How does a small protein grip a surface that mixes greasy side chains, charges and backbone groups in need of hydrogen bonds? That was the problem posed by our target, a DUF192 domain-containing protein from Alteromonadaceae. The structures and binding effects I will describe, however plausible, were all computed rather than measured.

The target sequence was: MKRVVHQSLGLCIALLLFACSGHAQQDVSFESATVTMAGNTYQVEFAKSFEQRARGLMFRETLCSDCGMLFHFTPPKRAGMWMKNTLIPLDVAFIDEQGVITDIKPLQPHDLTSVSASQTVSYALEMNQGWFATHNIQEGDQIIINHE

The starting minibinder, 94 residues long, was: MTEEEVTEKIIESVVENLKEIFKIAKELGKNVLEAIFTDDEGKEHKLTFIFGGHMADIILIVELENGESIYFLKNGKVYDPEKFTEYDFEYEEE

Predicted structure:
Amino acid sequence: MKRVVHQSLGLCIALLLFACSGHAQQDVSFESATVTMAGNTYQVEFAKSFEQRARGLMFRETLCSDCGMLFHFTPPKRAGMWMKNTLIPLDVAFIDEQGVITDIKPLQPHDLTSVSASQTVSYALEMNQGWFATHNIQEGDQIIINHE
Amino acid sequence: MTEEEVTEKIIESVVENLKEIFKIAKELGKNVLEAIFTDDEGKEHKLTFIFGGHMADIILIVELENGESIYFLKNGKVYDPEKFTEYDFEYEEE
Repeated sequence: MKRVVHQSLGLCIALLLFACSGHAQQDVSFESATVTMAGNTYQVEFAKSFEQRARGLMFRETLCSDCGMLFHFTPPKRAGMWMKNTLIPLDVAFIDEQGVITDIKPLQPHDLTSVSASQTVSYALEMNQGWFATHNIQEGDQIIINHE
Repeated sequence: MTEEEVTEKIIESVVENLKEIFKIAKELGKNVLEAIFTDDEGKEHKLTFIFGGHMADIILIVELENGESIYFLKNGKVYDPEKFTEYDFEYEEE
């Protein structure tokens, strides 16, 4: 009689039947930056590392009215963003190396459509949806970024 | 096993099972799954799979218990920020 020994190494997937927010929230700490737009200065979260940019505003349930997140791309690129696992309605401003807003595009929660910059950019700034319009910020505007 | 050796084994195991992992997520309609990896010494490590990331070129994030995350990209690269290491894998869109 031949015995067959099955040695199972590797991955077991334990399925937890949670709501869509049932994962462990690991700390990704964000830096701080300031953005001056139309003469007003705002403090925003700053995502510079790959890990910070990959997390972004995912899993957040709220964002204060003048809060946002600035993404820095080094080197500059035609950045693509989407709203998978992102619960807050946002608008994104893509910003070139000179601090000029090249595009402002809406981001809808859970939308898997990639939203891309129209050209190579150095930054993306995410704010609550409607924020740029309410503050009369538009494409072509110059903004001042400080993230020391 | 060192943390580095465990991480490499986790990456290898995820790559070997990547199609099955995506199949399970699709069948369950879930964007997040928890999994257990058993290392060569029999120790269990909890993993969290996040399908996608905020940047559209990310297809899977694997969060480790120690707070480290590993990133699988559409271009067939795996990025481990702690090691700054790239691996190739084959990915078929479905």

In the starting model, a binder loop around His54 lay against target Met58, Phe71 and Trp82, while binder Ile58, Tyr71 and Tyr79 gathered around target Phe50. Each mutant was made from, and compared with, the best design so far, which I will call the parent sequence.

## Mutant 1: E63D

With E63D, the predicted association with the target seemed to improve. In the binder's third strand, Glu63 had rested against target Gln26 and formed a salt bridge with target Arg55. The shorter aspartate kept both interactions and added a hydrogen bond to the Gln26 backbone.

The pose also shifted: binder Ser69 gained a hydrogen bond to target Arg55, and binder Met55 traded target Phe50 for Phe73 and Met81. The benefit may have come from this whole rearrangement. This mutant became the parent sequence.

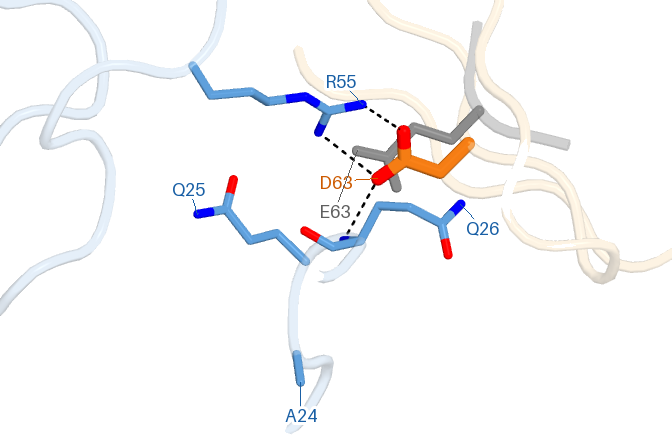
E63D, with the old side chain in gray, the new one in orange, and target Ala24, Gln25, Gln26 and Arg55 in blue. Here and below, any dashes link polar atoms that lie close in one sampled model; the text follows the consensus of the predictions, so the two can differ.

## Mutant 2: A35I, I50T, I61T

Here A35I, I50T and I61T sharply lowered predicted binding. Among these strand positions, Ile50 had lain against target Phe59, while Ala35 and Ile61 only grazed the target. The mutant could not be placed reliably. The polar threonines may have removed useful hydrophobic surface, but no single substitution could be blamed.

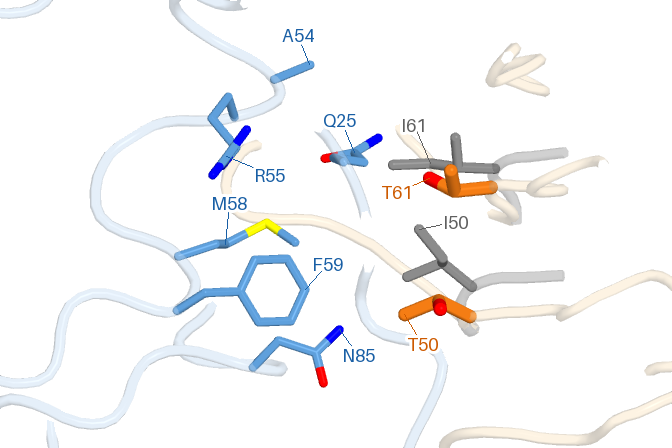
I50T and I61T, with target residues including Arg55, Met58 and Phe59.

## Mutant 3: L28Y, T38F, Y71R

Our model suggested that L28Y, T38F and Y71R greatly hindered recognition of the target. Binder Leu28 and Thr38 had no lasting target contacts, but Tyr71, in the fourth strand, had covered target Phe50, Glu51 and Ala54 and hydrogen-bonded to Arg55. No dependable complex emerged. Replacing that ring with a positive charge beside target Arg55 was a plausible cause, though never tested alone.

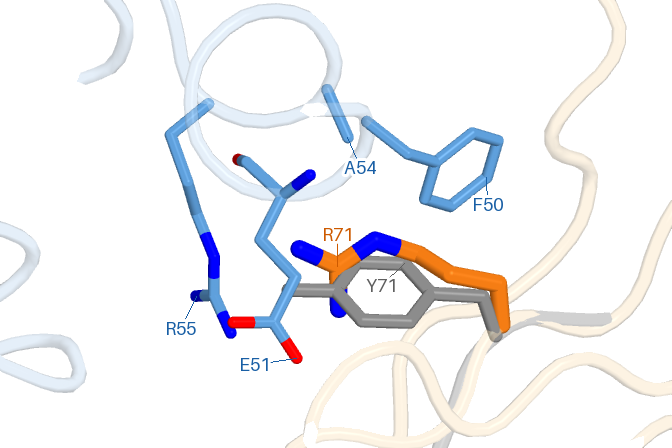
Y71R laid onto the parent's pose, with target Phe50, Glu51, Ala54 and Arg55.

## Mutant 4: I24R, I61M, E86D

The computed outcome of I24R, I61M and E86D was a less stable complex. Arg24, in the binder's helix, newly reached target Leu15, and Met61, in the third strand, leaned on target Arg55. Binder position 86 stayed out of contact. Meanwhile binder Tyr71 lost its hydrogen bond to Arg55, so the added packing may have come at the expense of a useful polar interaction.

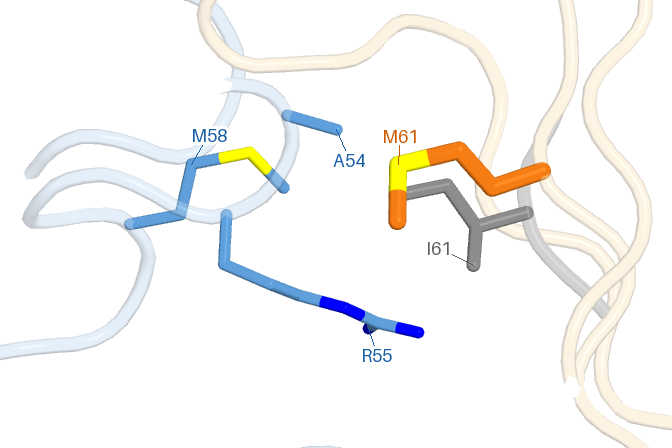
I61M, with target Ala54, Arg55 and Met58.

## Mutant 5: M55Q, S69T, F89M

Once M55Q, S69T and F89M were introduced, the design became a much weaker binder in the prediction. Binder loop residue Met55 had nestled against target Arg53, Phe73 and Met81, and binder Ser69 had bonded to target Arg55; Phe89 had no regular target partner. The new binding mode was uncertain. Polar glutamine may have suited that largely greasy patch poorly, although the other substitutions could have contributed.

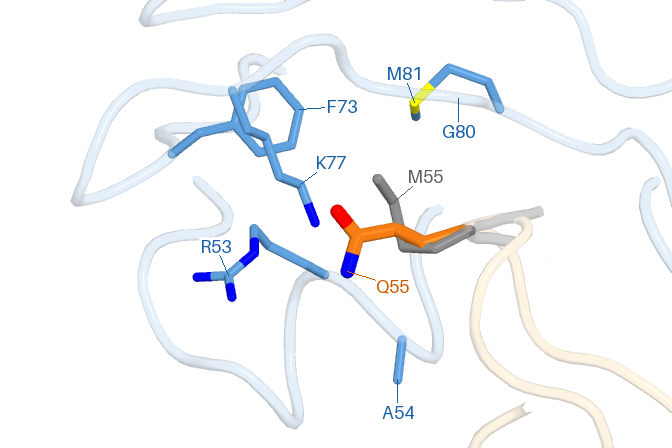
M55Q, with target residues including Arg53, Phe73 and Met81.

## Mutant 6: G52Y

With G52Y, the modelled association seemed to deteriorate badly. This loop glycine had only brushed target Met58, Trp82, Lys84 and Asn85, and the mutant gave no trustworthy pose. Tyrosine adds bulk and restricts the backbone, which the loop perhaps could not accommodate in this parent sequence.

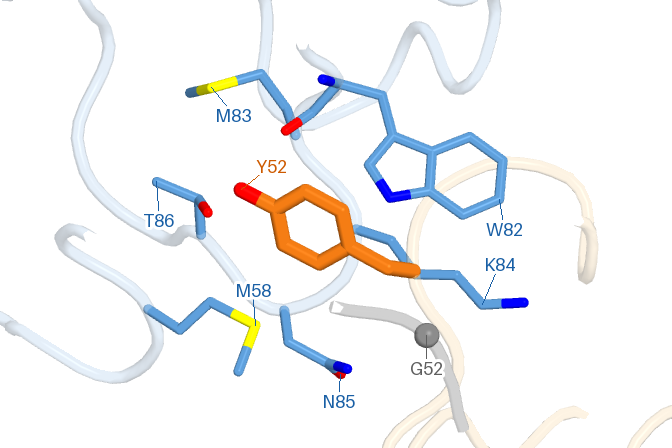
G52Y laid onto the parent's pose, with target residues including Met58, Trp82, Lys84 and Asn85.

## Mutant 7: V14W

Here V14W cut predicted binding severely. Val14, in the binder's helix, had made no persistent target contact, and the mutant's placement was unresolved, so contacts offered no explanation. The large indole might have disturbed the binder's own packing.

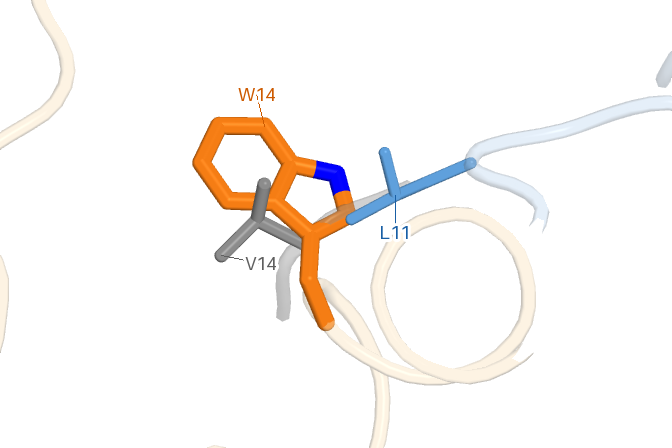
V14W laid onto the parent's pose, with target Leu11.

## Mutant 8: H54K

Our model suggested that H54K strongly hindered recognition. Binder loop residue His54 had made backbone hydrogen bonds with target Ala54 and Trp82, fitted against Gly56, Met58 and Phe71, and hydrogen-bonded to Thr86 and Glu126. With lysine, no convincing arrangement was found. Although it could in principle pair with target Glu126, a flexible amine probably could not replace a flat ring that both donates and accepts hydrogen bonds.

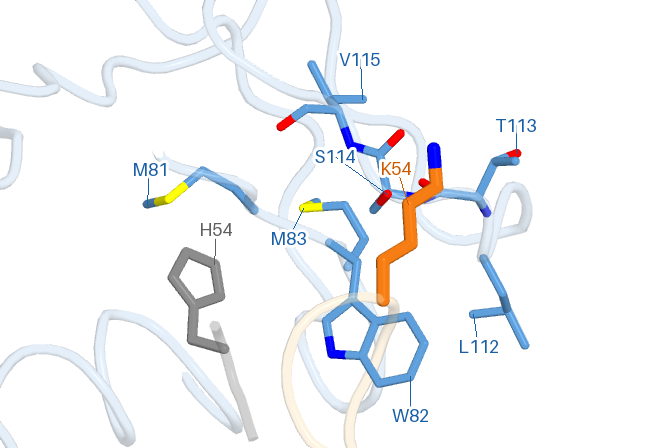
H54K laid onto the parent's pose, with target residues including Met81, Trp82, Leu112 and Ser114.

## Mutant 9: G52Y, D63E, P81N

The computed outcome of G52Y, D63E and P81N was a far more stable complex. Where glycine had scarcely made contact, binder Tyr52 lay against target Trp82, Lys84 and Leu112, and its backbone bonded to Asn85. The restored binder Glu63 kept the salt bridge to target Arg55 but gave up the hydrogen bond to Gln26. Binder loop position 81 lost a glancing contact with target Glu51.

Elsewhere, binder Asn31, Val32 and Met55 gained contacts with target Lys84, His23 and Phe71, respectively, while binder Ser69 and Tyr71 stopped hydrogen-bonding to target Arg55. The new aromatic packing was a tempting explanation, but remember that G52Y alone had fared very badly. The gain apparently depended on the combination, which became the parent sequence.

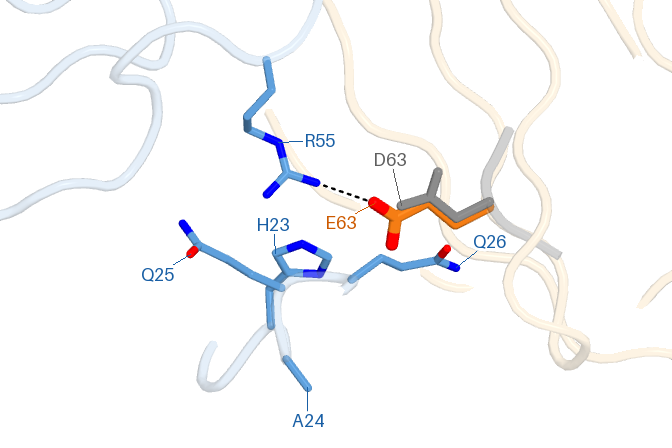
D63E, with target His23, Ala24, Gln25, Gln26 and Arg55.

## Mutant 10: F51T, L64N, Y91F

Once F51T, L64N and Y91F were introduced, the binder was expected to be far weaker. Binder Phe51 had bonded to target Asn85 through its backbone, Leu64 had no stable target contact, and Tyr91 had skimmed target Leu112. The mutant had no clear pose. Making two hydrophobic strand residues polar may have undermined the binder's fold, though their effects were not separated.

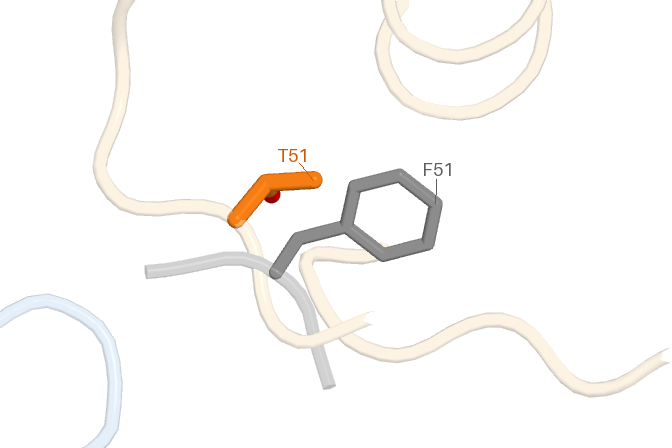
F51T laid onto the parent's pose, with no target residue close enough to draw.

## Mutant 11: Y79L

With Y79L, the predicted association seemed to deteriorate. In the fifth strand, Tyr79 had touched target Phe50 and Glu51 and hydrogen-bonded to the latter. Leucine kept only the Phe50 contact, and binder Asn31, Tyr52 and Tyr71 also lost some packing. Hydrophobicity alone was apparently no substitute for a ring bearing a hydroxyl.

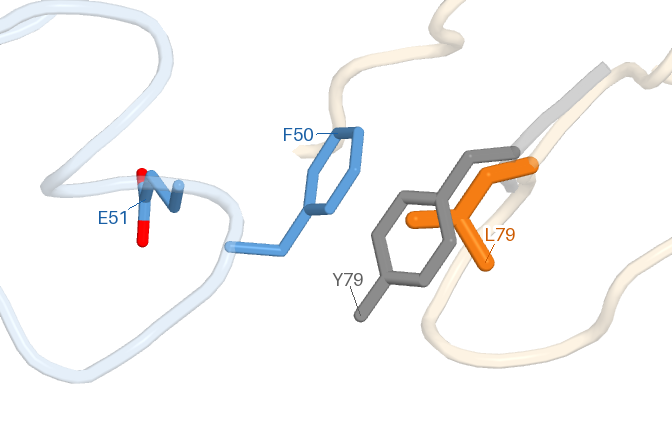
Y79L, with target Phe50 and Glu51.

## Mutant 12: L33P

Here L33P lowered computed binding steeply. Leu33, in the first strand, had only grazed target Phe18, and proline made no lasting contact. Farther off, binder Gly53 lost its backbone bond to target Trp82, and binder Asn31 and Met55 lost target Lys84 and Phe71. Proline lacks an amide hydrogen and may have distorted the sheet supporting these contacts.

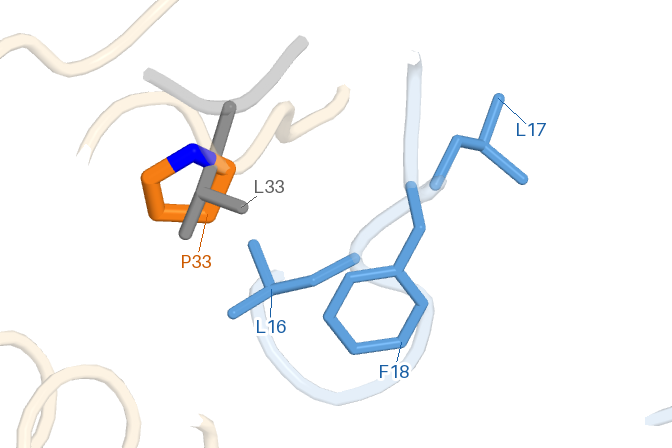
L33P, with target Leu16, Leu17 and Phe18.

## Mutant 13: I58M

Our model suggested that I58M severely impaired recognition. Binder loop residue Ile58 had sat against target Phe50 and Ala54; with methionine, the complex could not be modelled with confidence. Since both residues are hydrophobic, isoleucine's compact, branched shape probably mattered.

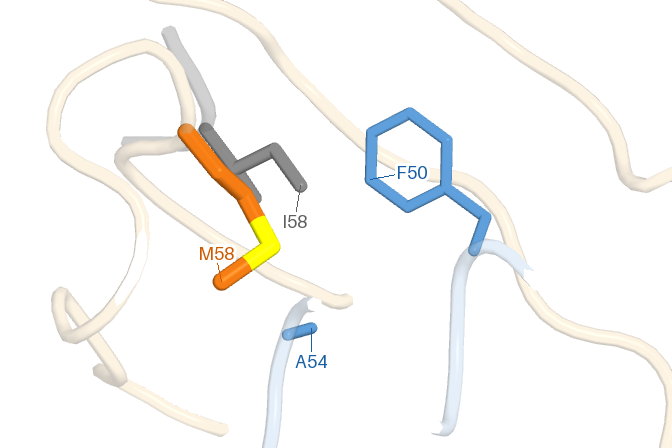
I58M, with target Phe50 and Ala54.

## Mutant 14: K74D

The predicted outcome of K74D was a greatly destabilized complex. Binder loop residue Lys74 had rested on target Trp82. Aspartate lost that contact, and binder Asn31 and Tyr52 let go of target Lys84 and Leu112, respectively. A long, positive side chain likely suited the electron-rich indole better than a short, negative one.

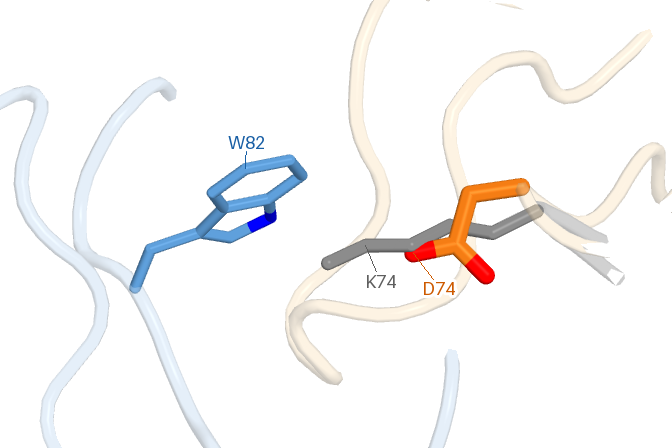
K74D, with target Trp82.

## Mutant 15: F49L

Once F49L was introduced, the design became a much weaker binder in the model. Neither residue at this second-strand position held a consistent target contact. Yet the pose shifted, bringing binder Ile21, Ala35 and Ile36 to target Leu11, Ile13 and Cys12. Those gains did not explain the decline; perhaps the phenylalanine had braced the binder internally.

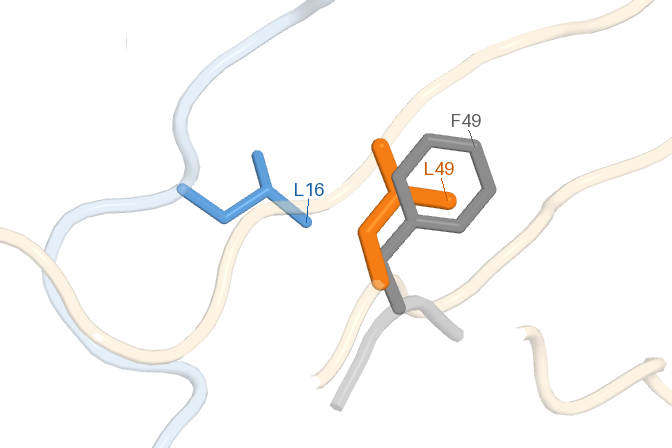
F49L, with target Leu16.

## What the predictions favored

The best design overall was mutant 9, predicted to bind far better than the start. Because position 63 had reverted, it carried only G52Y and P81N.

Its sequence was: MTEEEVTEKIIESVVENLKEIFKIAKELGKNVLEAIFTDDEGKEHKLTFIFYGHMADIILIVELENGESIYFLKNGKVYDNEKFTEYDFEYEEE

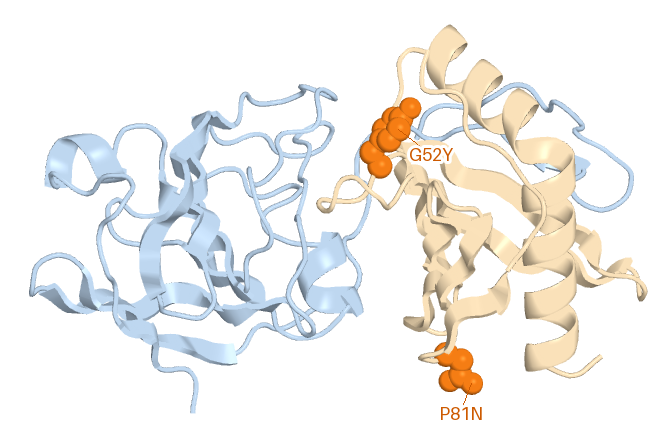
The final complex, with the target in pale blue, the binder in pale orange, and the side chains changed by G52Y and P81N as orange spheres.

So what did this target want? The predictions favored a binder loop hydrogen-bonded to the target around Trp82, with histidine at 54 beside target Glu126 and probably a hydrophobic residue at 55. Tyrosine at 52 was favored only in the company of Glu63 and Asn81. Around that loop, the preferred binder offered branched Ile58 and aromatic Tyr71 and Tyr79 to the target's Phe50 patch, an acid at 63 to target Arg55, and lysine at 74 to target Trp82.

The predictions argued against lysine at 54, methionine at 58, aspartate at 74 and leucine at 79. They also disfavored proline in the first strand and resizing binder Val14 or Phe49, positions that mattered despite little direct contact with the target.